# Antibody Fv against the [ribosomal protein bS18]-alanine N-acetyltransferase of *Vagococcus penaei*

Target, possibly one domain of the full protein: MRLAVDLFDLSQSAFLASGSPWTESQFTESFANHQLFYILFYDEQSVVQGYICCQWVLDEAELLLIAVHPELRGQSIASRLIQQAREYLMKQKVIQFYLEVRASNQSAQMVYLKNQFQIVGERKNYYHQPKETAIIMATKLQEE

Starting Fv, VH then VL, each chain numbered sequentially from 1: VH: DVQLQESGPGLVKPSQSLSLTCTVTGYSITYKSSWNWIRQFPGNELEWMGYIDYDGDTSYNPSLKSRISITRDTSKNQFFLQLNPVTTEDTATYYCARSFYHGAGLKYWGQGTLVTVSA VL: DIKMTQSPSLMSASPGEKVTMTCSASSSVIAVYWYQQKPRSSPKPWIYLTNQLASGVPARFSGSGSGTSYSLTISSMEAEDAATYYCQQGVDSIFTFGAGTKLEIK

Nothing here was tested at the bench: the structures, and every effect on binding, are a model's predictions.

## 1. VH Y101F and VH A104F

Let's talk about Y101F and A104F, two mutations in CDR-H3. Together they are predicted to help binding to the target, and by a large margin, so both go into the working design. In the starting Fv, VH Tyr101 packs against the target's Glu62, and VH Ala104 has no lasting contact. After the change, VH Phe101 packs against target residues Val57, Glu60, Ala61, Glu62 and Tyr98, and its backbone hydrogen-bonds to Glu60. VH Phe104 reaches the target's Gly121, Arg123 and Ile136. There is a price nearby: VH Phe100 loses its packing on Glu60 and Tyr98, and VH His102 moves from Arg123 to Tyr98. The gain probably comes from two large aromatic side chains covering more of the target's apolar surface, but the pair doesn't show how much each contributes.

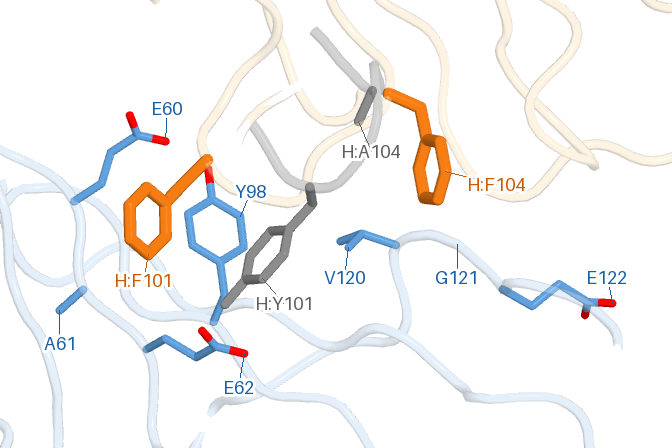
VH Y101F and A104F, with the old side chains in gray, the new ones in orange and target residues including Glu60, Glu62, Tyr98 and Gly121 in blue; the old binder is laid onto the new pose. These views use one predicted model apiece and draw its polar contacts as dashes; the discussion ignores those that don't recur across predictions.

## 2. VH F100Y

The likely effect of F100Y, also in CDR-H3, is that binding gets stronger. This is a plain predicted gain, and the mutation is kept. It adds one hydroxyl group to the ring. The contacts at the site hardly change, though: both Phe100 and Tyr100 only graze the target's Glu60 and Tyr98. The differences are further away. VH Tyr31 now hydrogen-bonds to the target's Gln35, and VL Gln52 trades its hydrogen bond to Gln96 for one to Lys140. The local contacts don't explain the gain.

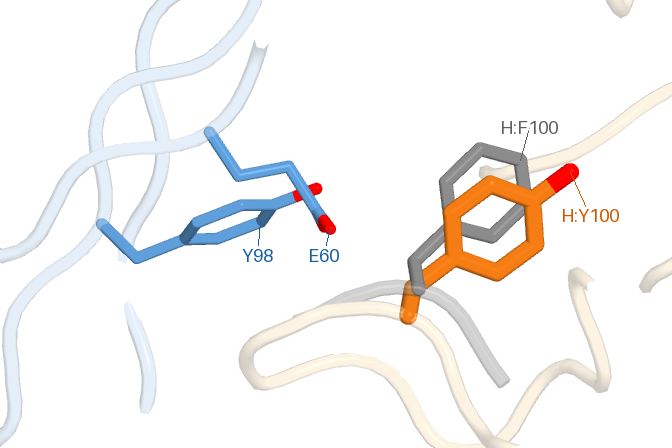
VH F100Y beside target residues Glu60 and Tyr98.

## 3. VH F104L and VL F95V

The variant with F104L in CDR-H3 and F95V in CDR-L3 looks like a worse binder than the working design, according to the model, and neither mutation is kept. In the working design, VH Phe104 now lies only at the edge of contact with the target's Gly121, Glu122 and Arg123. VH Leu104 has no lasting contact at all. VL residue 95 doesn't touch the target steadily as Phe or as Val. Elsewhere, VL Gln52 returns from Lys140 to Gln96, and VL Ser55 packs on Glu144. Leucine is smaller than phenylalanine and has no ring, which may be why it loses its hold here, though a contribution from F95V can't be excluded.

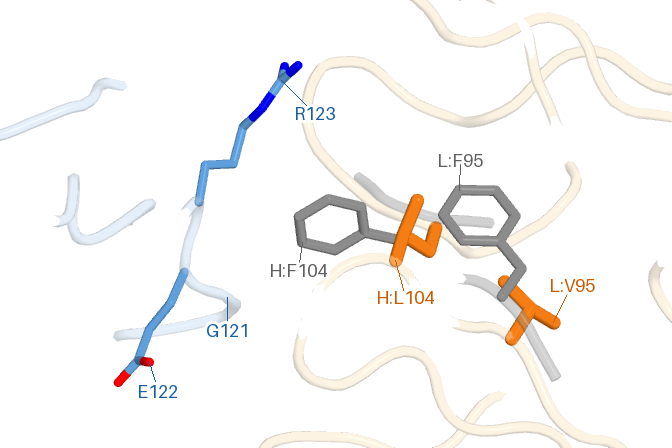
VH F104L and VL F95V, with target residues Gly121, Glu122 and Arg123.

## 4. VH Y27M and VL S55Y

Y27M in CDR-H1, combined with S55Y in CDR-L2, leaves the Fv a weaker binder by prediction, so the working design stays as it was. VH Tyr27 packs on the target's Val57 and Leu58, while VH Met27 keeps only Leu58. VL Ser55 hydrogen-bonds to the target's Glu144; VL Tyr55 packs on that residue without the hydrogen bond. The whole pose also shifts. VH Phe101 gives up Val57 and both its packing and its backbone hydrogen bond at Glu60, and picks up Arg123 and Ile136 instead. Losing the aromatic ring at position 27 may matter, but with a second mutation and a moved pose, the cause stays open.

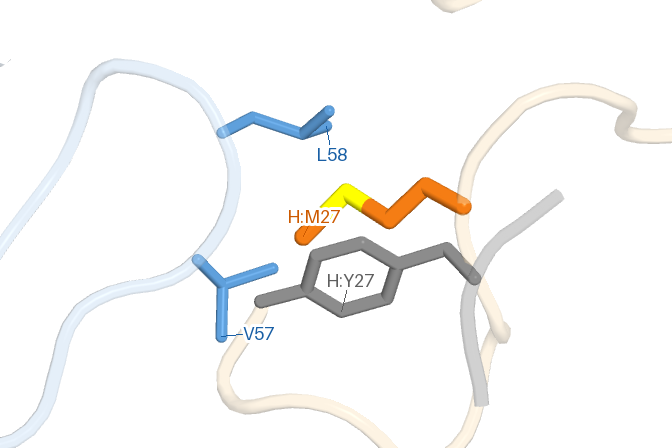
VH Y27M against target residues Val57 and Leu58.

## 5. VH R98Y and VH H102Q

Let's talk about R98Y and H102Q, both in CDR-H3. The model expects the pair to hurt binding to the target, and it is dropped. VH Arg98 forms a salt bridge with the target's Glu60, which VH Tyr98 replaces with an uncharged hydrogen bond. VH His102 packs on the target's Tyr98. VH Gln102 does more on paper, with hydrogen bonds to Glu62, Glu100 and Arg123 and packing on Tyr98 and Ile136. Meanwhile VH Tyr31 loses its hydrogen bond to Gln35, and both VH Tyr31 and VH Phe101 lose Val57. One plausible reason for the result is the loss of a positive charge facing an acidic residue, which the extra hydrogen bonds don't make up for.

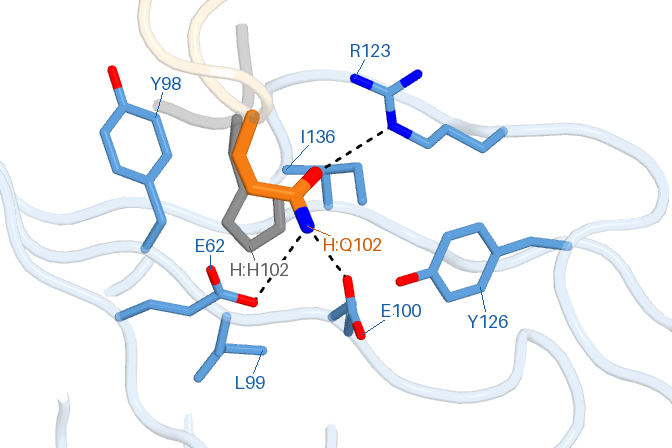
VH H102Q, with target residues including Glu62, Tyr98, Glu100 and Arg123.

## 6. VH Y31K and VL I30L

The likely effect of Y31K in CDR-H1 with I30L in CDR-L1 is that binding gets weaker, and the working design is unchanged. VH Tyr31 packs on the target's Gln35 and Val57 and hydrogen-bonds to Gln35. VH Lys31 keeps the packing but not the hydrogen bond. On the light chain, Ile30 and Leu30 pack on the same three target residues, Val120, Gly121 and Glu122. The missing hydrogen bond is the clearest difference, so it is a reasonable suspect, but the two mutations weren't separated.

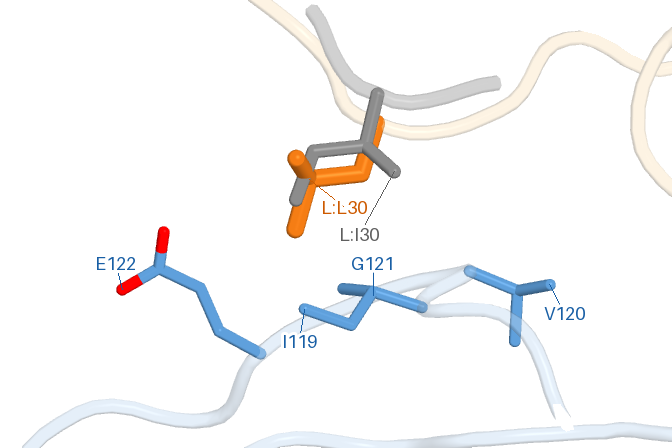
VL I30L at target residues Ile119, Val120, Gly121 and Glu122.

## 7. VL A31V and VL Q52N

The variant with A31V in CDR-L1 and Q52N in CDR-L2 looks like a better binder than the working design in the model's view, and both mutations are kept. VL Ala31 only grazes the target's Val120, while VL Val31 packs on it. VL Gln52 hydrogen-bonds to the target's Lys140, and the shorter VL Asn52 keeps that bond. The added apolar contact between two valines may account for the gain, though the effect of Q52N alone isn't known.

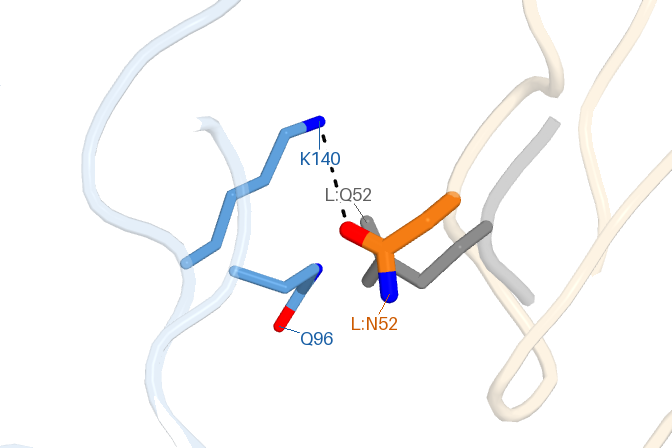
VL Q52N near target residues Gln96 and Lys140.

## 8. VH H102A

H102A, in CDR-H3, leaves the Fv about as good a binder, as far as the model can tell, and it isn't carried forward. The contacts change more than the prediction does. VH His102 hydrogen-bonds to the target's Glu62 and Glu100 and packs on Glu62 and Tyr98; VH Ala102 keeps only the packing on Tyr98. The histidine's polar contacts therefore seem to count for little in this setting.

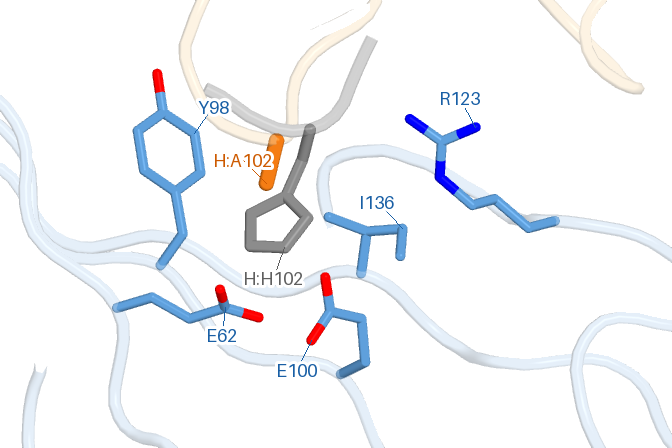
VH H102A, with target residues including Glu62, Tyr98 and Glu100.

## 9. VH R98K and VH Y100G

Let's talk about R98K and Y100G in CDR-H3. Together they aren't predicted to change binding to the target noticeably, and the working design keeps Arg98 and Tyr100. VH Arg98 has a salt bridge with the target's Glu60, whereas VH Lys98 merely grazes that residue. VH Tyr100 touches Glu60 and Tyr98 lightly, and VH Gly100 touches only Glu60. Lysine does preserve the positive charge near Glu60, which may soften the loss of the salt bridge. Opposing effects from the two mutations could also cancel out.

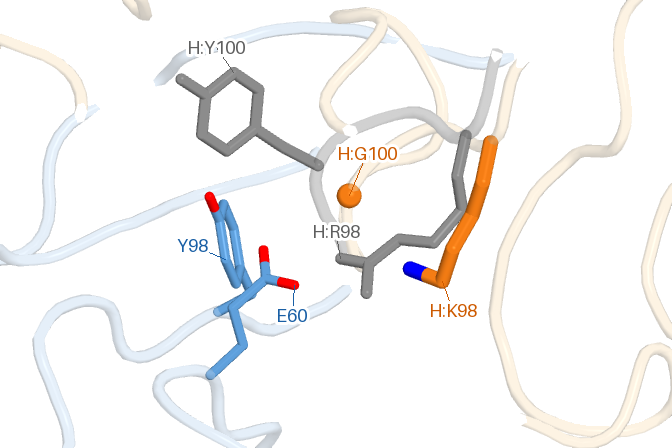
VH R98K and Y100G at target residues Glu60 and Tyr98.

## 10. VH G103A and VL L49N

The likely effect of G103A in CDR-H3 with L49N in CDR-L2 is that binding gets neither clearly stronger nor clearly weaker, so neither is adopted. VH Gly103 has no lasting target contact, and VH Ala103 just grazes Tyr98. VL Leu49 and VL Asn49 both pack on the target's Val120. Elsewhere, VH Tyr31 loses its packing on Gln35, and VH Phe104 loses Gly121 and Ile136. Those losses would suggest a weaker binder, and the contacts don't explain why the prediction holds level.

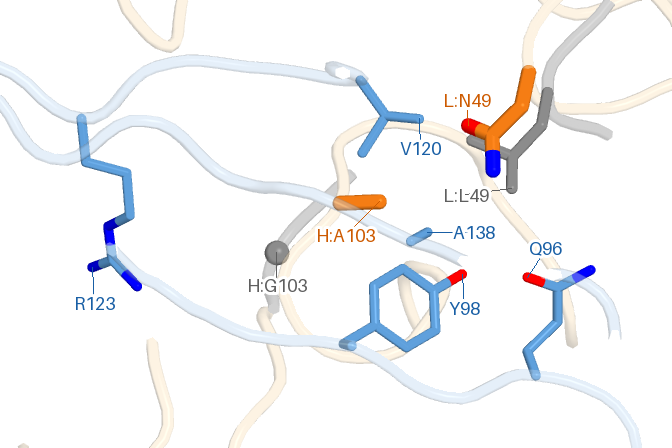
VH G103A and VL L49N, with target residues including Tyr98, Val120 and Ala138.

## 11. VH Y27N and VH Y108I

The variant with Y27N in CDR-H1 and Y108I in CDR-H3 looks like a worse binder than the working design, again by prediction, and is set aside. VH Tyr27 packs on the target's Val57, while VH Asn27 only brushes Leu58. VH Tyr108 has a light contact with Leu58 that VH Ile108 loses. VH Tyr31 also lets go of Gln35, and VH Phe104 of Ile136. A small polar side chain is probably a poor partner for the apolar Val57 and Leu58, although Y108I may share the blame.

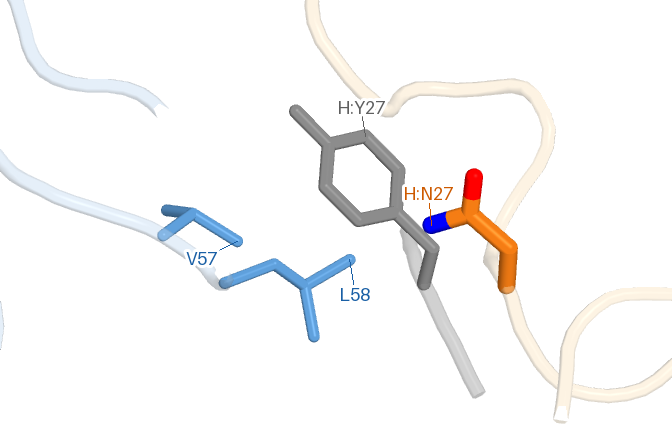
VH Y27N against target residues Val57 and Leu58.

## 12. VH S34Y and VH H102A

S34Y in CDR-H1, together with H102A in CDR-H3, leaves the Fv a stronger binder in the model, and both mutations join the working design. VH Ser34 has no lasting target contact, but VH Tyr34 hydrogen-bonds to the target's Arg123. VH His102 gives up its hydrogen bonds to Glu62 and Glu100, and VH Ala102 has no steady contact. VH Tyr100 now packs on Glu60 and Tyr98 and hydrogen-bonds to Glu62, while VH Phe101 loses Ala61 and its packing and backbone hydrogen bond at Glu60. H102A alone made no clear difference, so the gain likely depends on S34Y, either by itself or in combination with the alanine.

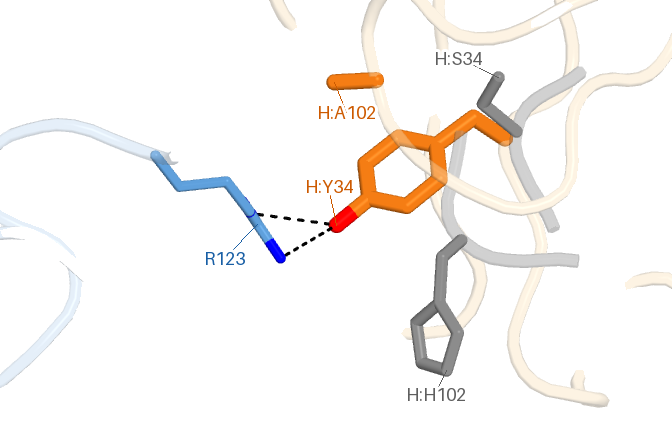
VH S34Y and H102A near target residue Arg123, with the old binder laid onto the new pose.

## 13. VH Y27E and VL L49F

Let's talk about Y27E in CDR-H1 and L49F in CDR-L2. The pair is predicted to hurt binding to the target, and the working design doesn't change. VH Tyr27 packs on the target's Val57 and Leu58; VH Glu27 barely reaches Leu58. The light chain gains contacts: VL Phe49 packs on Tyr98 and Ala138 as well as the Val120 that Leu49 already covered, VL Ile30 adds Ile119, and the backbone of VL Leu53 hydrogen-bonds to Lys140. A charged side chain suits an apolar patch badly, which may outweigh those gains.

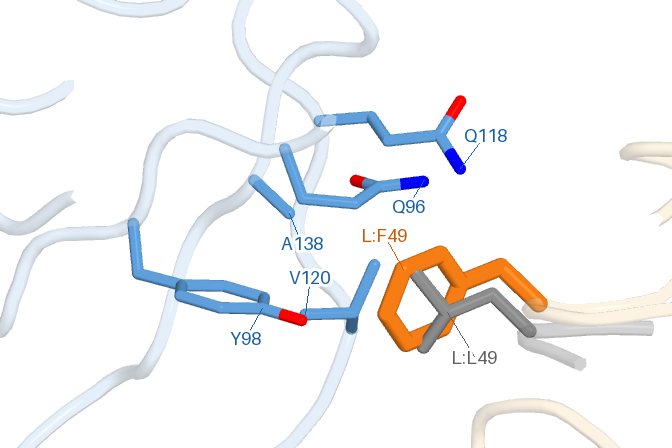
VL L49F, with target residues including Tyr98, Val120 and Ala138.

## 14. VH F104V and VL N52K

The likely effect of F104V in CDR-H3 with N52K in CDR-L2 is that binding gets much weaker, and both are rejected. VH Phe104 packs on the target's Tyr98, Val120, Gly121 and Ile136; VH Val104 keeps only Tyr98. VL Asn52 hydrogen-bonds to the target's Lys140, while VL Lys52 packs on it, placing two positive charges close together. VL Tyr48 also loses Gln96. New contacts from VL Ile30 to Ile119, and from the backbones of VL Leu53 and Val91 to Lys140 and Glu122, don't rescue the prediction. The lost bulk at position 104 is a likely cause, but N52K may contribute.

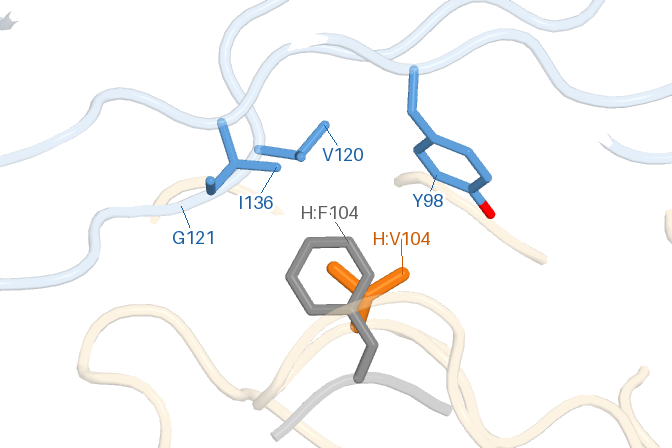
VH F104V at target residues Tyr98, Val120, Gly121 and Ile136.

## The best design overall

The best design is the one reached with S34Y and H102A. It carries VH S34Y, F100Y, Y101F, H102A and A104F, and VL A31V and Q52N. It is predicted to bind far better than the starting Fv.

Best Fv, VH then VL: VH: DVQLQESGPGLVKPSQSLSLTCTVTGYSITYKSYWNWIRQFPGNELEWMGYIDYDGDTSYNPSLKSRISITRDTSKNQFFLQLNPVTTEDTATYYCARSYFAGFGLKYWGQGTLVTVSA VL: DIKMTQSPSLMSASPGEKVTMTCSASSSVIVVYWYQQKPRSSPKPWIYLTNNLASGVPARFSGSGSGTSYSLTISSMEAEDAATYYCQQGVDSIFTFGAGTKLEIK

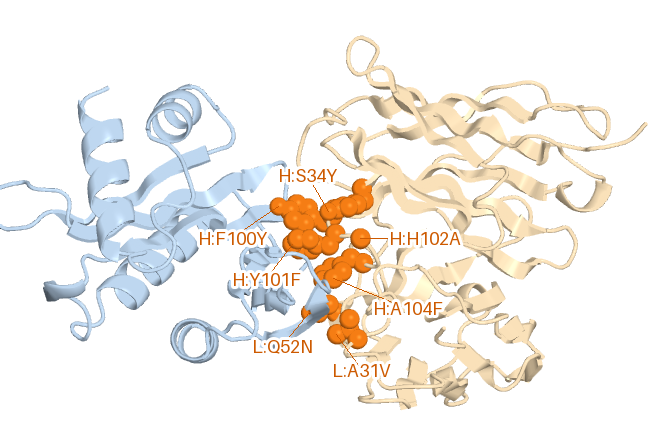
The whole complex, with the target in pale blue, the binder in pale orange and the side chains that differ from the start as orange spheres.

## What this target wants from a binder

The predictions favor a heavy chain that brings aromatic bulk to the target's apolar surface. VH position 104 is the clearest case: Phe came in with the largest gain, and both Leu and Val appear in weaker designs, though always with a second mutation. Phe101 arrived in the same pair, so its own share is unknown. At VH position 27, keep Tyr against Val57 and Leu58; Met, Asn and Glu all feature in weaker pairs.

Around the target's acidic Glu60, a positive charge at VH position 98 looks useful. Tyr there belongs to a weaker pair, while Lys belongs to one that holds level. Tyr is favored over Phe at VH position 100, and Tyr at VH position 34 probably helps by reaching Arg123. VH position 102 tolerates Ala. Tyr31 is worth keeping, with the caution that its only replacement, Lys, was paired with another change.

On the light chain, the predictions favor Val31 against Val120 and Asn52 beside Lys140, as a pair. Avoid trimming VH position 104 or putting a polar or charged side chain at VH position 27, and be wary of Lys at VL position 52. More contacts alone are no guide: several designs gained some and were still predicted to bind less well.